Q: The target is the bacterial chaperone NapD: MPISGLVITFASQVEEHSAAIESLHEVPEIEIGNASGSKLAIVVDSADKRRDQQIWNMVRELPGVIDLAVAMVAFDEDNETAERESIRNLE

The starting binder is a nanobody: EVQLVESGGGLVQPGRSLTLSCAASGFIVSKNLVGWYRQAPGKQRELVAAIFRDRTDYADSVKGRFTISRDNAKNSIYLQMNSLRPEDTALYYCAALVLELLQLYWGQGTQVTVSS

Structure prediction before any mutation:
């Protein structure tokens, strides 16, 4: 089961993005960590690599999110490949 | 000040066991995502094991052989490495995503060498 630590950057203060925060709360695999300024830490604990990538992609698409940094994640060939394909397919 | 101090590395023969320790200060280990990375010569640094709350994750190459654990009273994490192989030779780093500070921290690393 992959565990990933991510830092979300919003366009403005995290408190101004309640719709995005509500969407994060609706995902059972996400634990919301602390916010500081425009940044919010989350931990994603998903059942498999595909679900993990789906969650990362959903987070990138939330309103007001301008960056998603992957701070801690297992490196393997499948995760890296899926992440690259997901980025190209987010059009 | 956040600090992570690794210990327990050394030279061991294949098939033997070794336990790595990481003493943390400046944050509470049990409230954060913490784990072990390793970097072998000529390879990228890779996550070996991670622990968050009651959940653990392992790289496929170490599953069944390595176990991450946490001692909340000592604010420390450990990596029990069994059935060591030459391919496990690397510099092992303790790492933490400290959620309150929104930042990833690293220790200085401890060398593990598995050679006959």

A: Every structure and effect on binding described here comes from computation rather than measurement.

Q: Numbering each chain sequentially, what does L97F in the binder's CDR3 do?

A: Predicted binding is much stronger. Leucine touches target G5, A71 and M72; phenylalanine keeps these and adds L6, V7 and A41. The broad ring probably covers this nonpolar strand surface more fully. This design becomes the template, the running best.

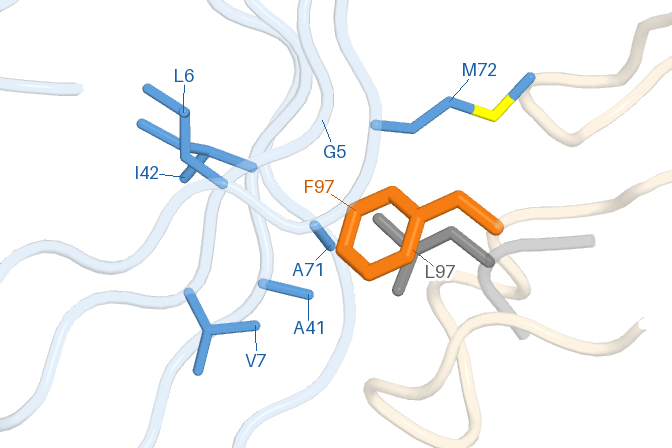
L97F, with the old side chain gray, the new one orange, and target residues including G5, V7 and M72 blue. Each close-up shows one of several predicted models, with close polar atoms joined by dashes; a bond that most other predictions lack is treated as absent in the text.

Q: What about F52Q in CDR2?

A: The predicted effect is negative, so F52 stays. Its ring lies against target E31 and V43. Glutamine touches I3 and V43 and hydrogen-bonds to E31, which apparently does not make up for the lost aromatic surface.

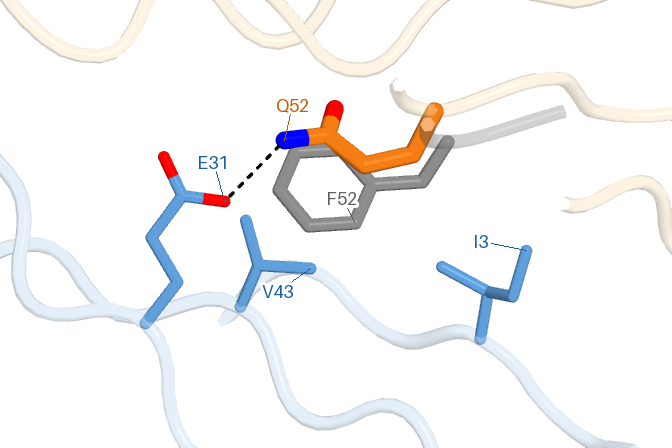
F52Q beside target I3, E31 and V43.

Q: And L102V in CDR3?

A: This design is a better predicted binder and becomes the template. Leucine meets target K39, L40 and A41. Valine gives up L40 but gains V7, N34, A35 and S36, suggesting that a shorter side chain lets the loop settle against these strands.

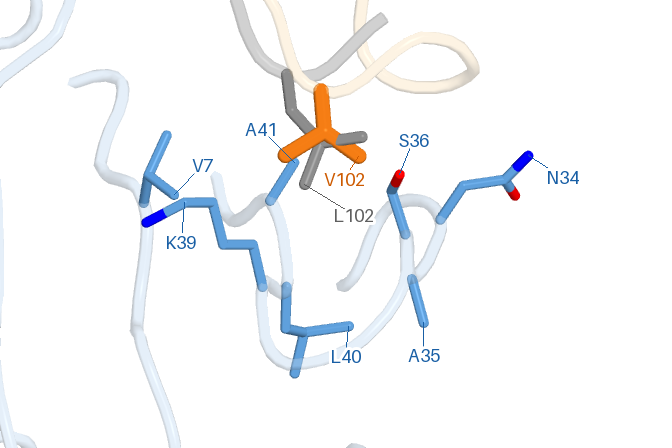
L102V among target V7, N34, S36, K39 and A41.

Q: How does F97A fare?

A: Predicted binding is far weaker, and the template stands. No reliable bound arrangement emerges, so alanine's contacts cannot be described. A methyl group presumably cannot replace the ring's coverage of the target patch around G5, V7 and M72.

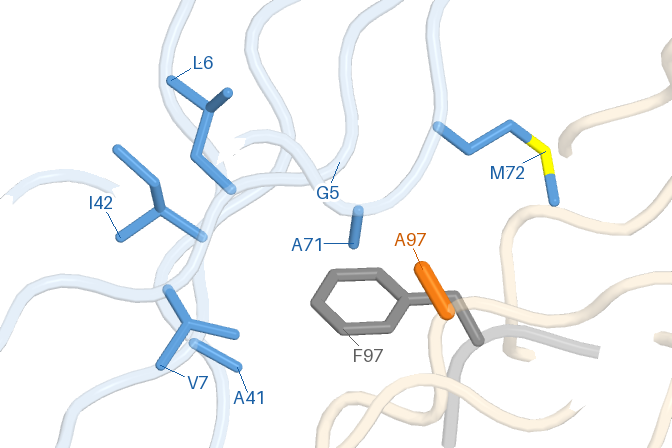
F97A with target G5, V7, A41 and M72.

Q: What happens with F97L?

A: It is predicted to be deleterious, so F97 remains. Leucine retains target G5, A71 and M72 but loses L6, V7 and A41. Binder E100 and V102 also lose interactions with target N34.

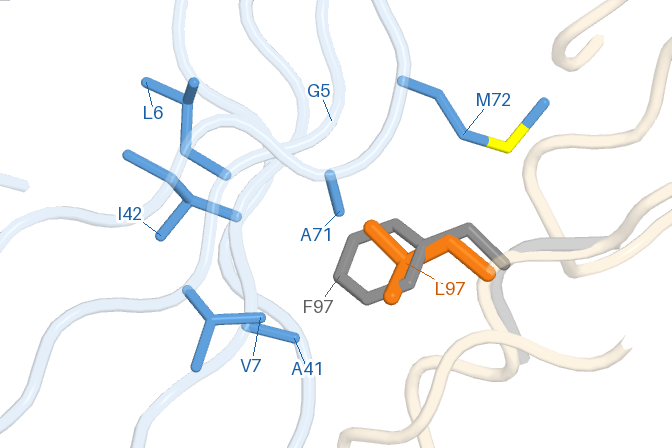
F97L with target G5, L6, V7 and A41.

Q: What does L99T do in CDR3?

A: It gives a poorer predicted binder and is dropped. The backbone hydrogen bond with target N34 survives, while packing shifts from target V43 to A41. Smaller, more polar threonine may suit this hydrophobic surface less well.

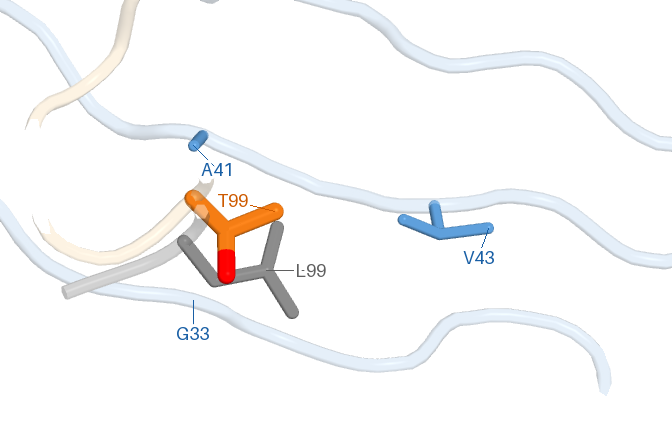
L99T near target G33, A41 and V43.

Q: And D57G in CDR2?

A: The edit is predicted to be neutral, and the template keeps D57. Aspartate rests against target P2 and I3 and hydrogen-bonds to the I3 backbone, whereas glycine only grazes I3 and A74. New contacts from binder F97 and L99 may offset the loss.

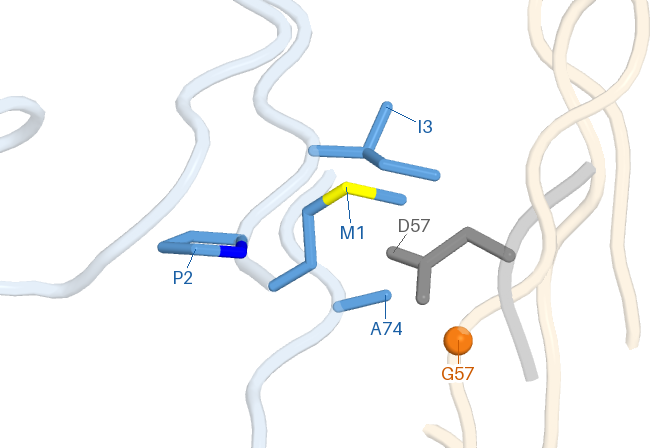
D57G near target P2, I3 and A74.

Q: What comes of G35S in CDR1?

A: The design is expected to be a weaker binder, so G35 stays. Glycine scarcely reaches target M72, while serine sits against it. However, binder L33 loses target V43, and binder D57 loses its P2 contact and I3 hydrogen bond. The added bulk may shift the binder's seating.

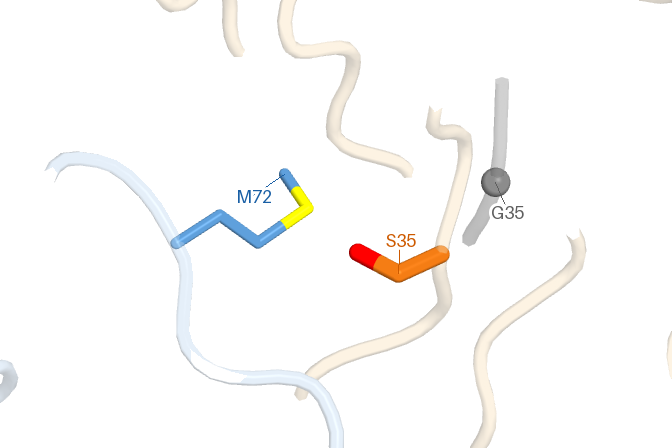
G35S beside target M72.

Q: How about F52N?

A: Predicted binding is weaker, leaving the template unchanged. Asparagine hydrogen-bonds to target E31 but gives up the ring's packing against I3, E31 and V43. As with glutamine, a polar bond seems a poor trade for that surface.

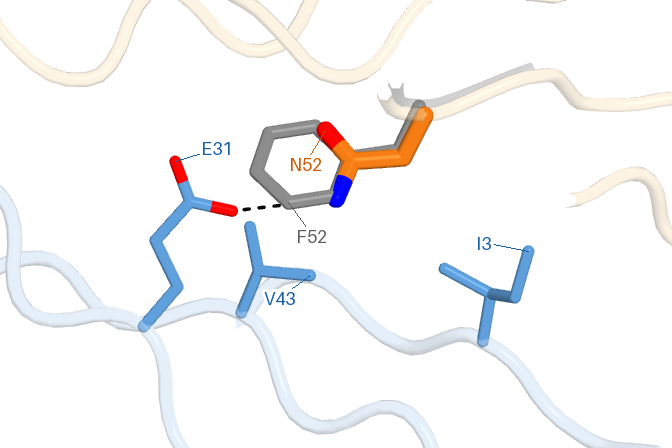
F52N with target I3, E31 and V43.

Q: What does F97M do?

A: It yields a poorer predicted binder and is set aside. Methionine keeps the ring's target contacts except V7, but its flexible chain may fill the patch less snugly. Binder D60 also approaches the like-charged target D76.

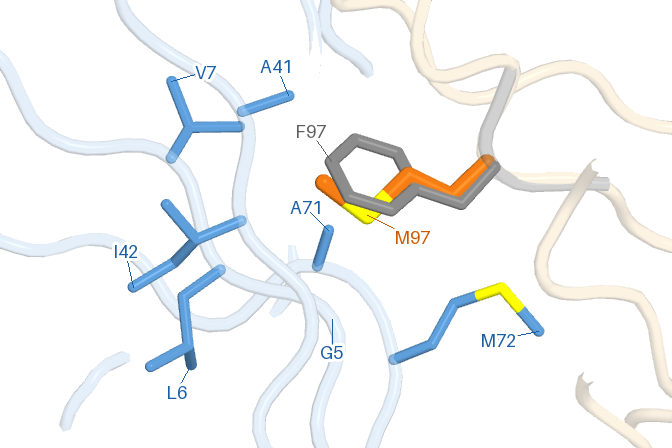
F97M with target G5, V7, A41 and M72.

Q: What is the effect of E100A in CDR3?

A: The predicted effect is negative, and E100 is retained. Its backbone hydrogen-bonds to target N34, which alanine only brushes, and binder V102 loses N34 too. Since alanine has the same backbone atoms, the cause may be a change in loop shape.

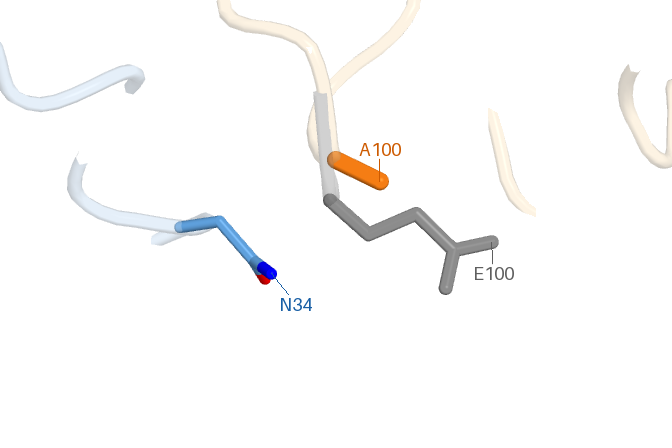
E100A beside target N34.

Q: And F52W?

A: Predicted binding is about the same, so F52 stays. Tryptophan keeps target I3, E31 and V43 and adds D45, while binder D57 loses its hydrogen bond to target I3. Either aromatic ring appears to serve.

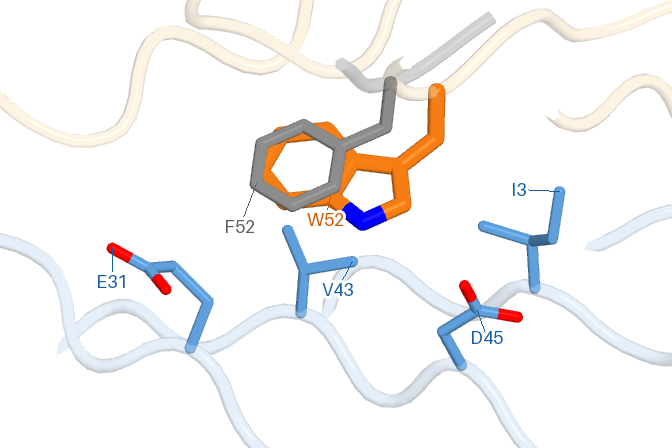
F52W with target I3, E31, V43 and D45.

Q: What does V34I in CDR1 do?

A: It is predicted to be neutral and is not carried forward. Both residues make only marginal contact with target M72. Binder F97 and L104 lose M72, and the contacts do not explain why that costs so little.

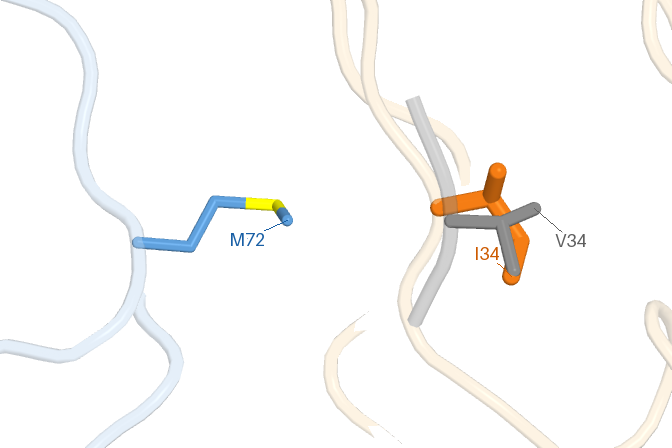
V34I beside target M72.

Q: How does R55S in CDR2 fare?

A: It is predicted to be beneficial and joins the template. Arginine lies against target M1 and D45, forming a salt bridge with the latter. Serine hydrogen-bonds to D45 and touches I3 instead. A compact polar group may fit here without the cost of immobilizing a long, flexible side chain.

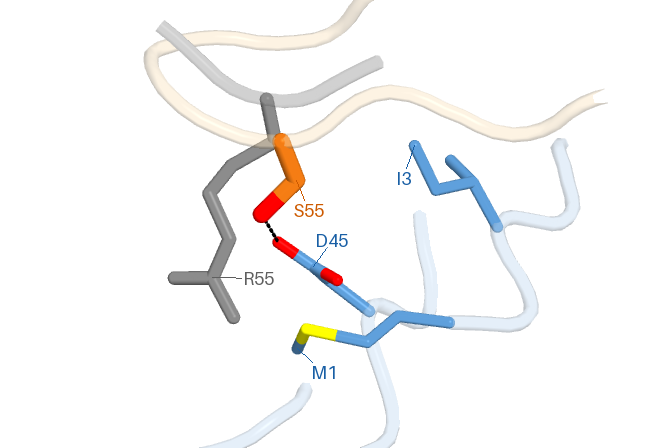
R55S near target M1, I3 and D45.

Q: With S55 in place, what does F97L do?

A: The design is a poorer predicted binder, so the template keeps F97. Leucine again holds target G5, A71 and M72 while losing L6, V7 and A41, supporting the idea that the ring's reach matters.

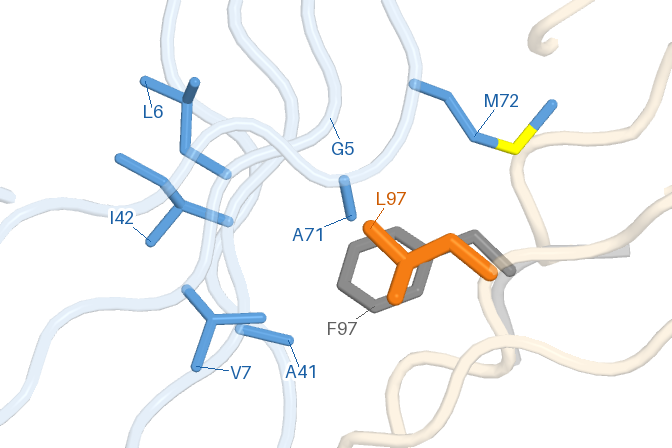
F97L among target G5, V7, A41 and M72.

Q: What about D57W?

A: Predicted binding hardly changes, and D57 remains. Aspartate touches target M1, P2 and I3 and hydrogen-bonds to the I3 backbone. Tryptophan instead lies against A74 and F75, in what seems a roughly even exchange.

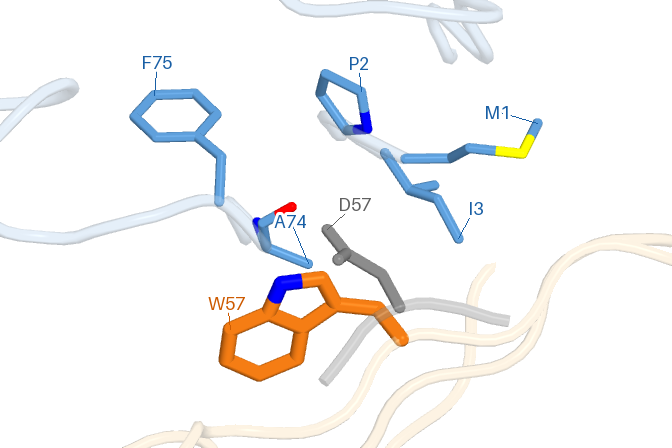
D57W with target M1, P2, I3, A74 and F75.

Q: And D57N?

A: The predicted effect is neutral, so the template stands. Asparagine hydrogen-bonds to the backbone of target M1 rather than I3, and touches I3 and A74. The negative charge appears dispensable.

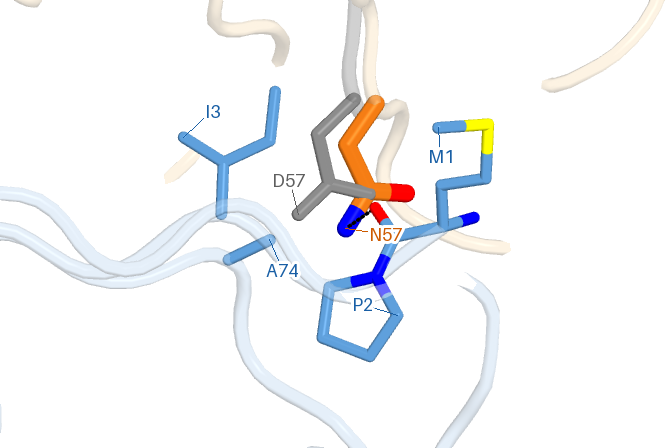
D57N with target M1, P2, I3 and A74.

Q: Which design is best overall?

A: The one carrying L97F, L102V and R55S, a far better predicted binder than the start: EVQLVESGGGLVQPGRSLTLSCAASGFIVSKNLVGWYRQAPGKQRELVAAIFRDSTDYADSVKGRFTISRDNAKNSIYLQMNSLRPEDTALYYCAAFVLELVQLYWGQGTQVTVSS

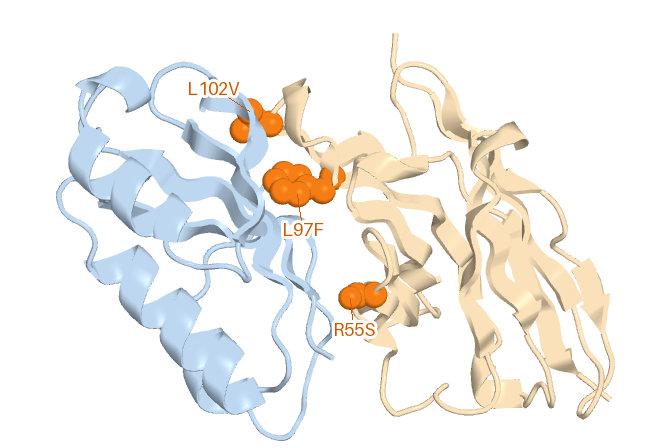
The final complex, with the target pale blue, the binder pale orange, and binder side chains S55, F97 and V102 as orange spheres.

Q: What does this target want from a binder?

A: The predictions favor hydrophobic coverage of NapD's strands, above all by phenylalanine at binder position 97, over target G5, V7, A41 and M72. They also favor an aromatic ring at 52, leucine at 99, compact valine at 102 and serine at 55, beside target D45. Binder L99 and E100 hold target N34 through backbone hydrogen bonds, while position 57 tolerates varied side chains.

The predictions argue against alanine, leucine or methionine at binder position 97, amides at 52, threonine at 99, alanine at 100 and serine in place of G35.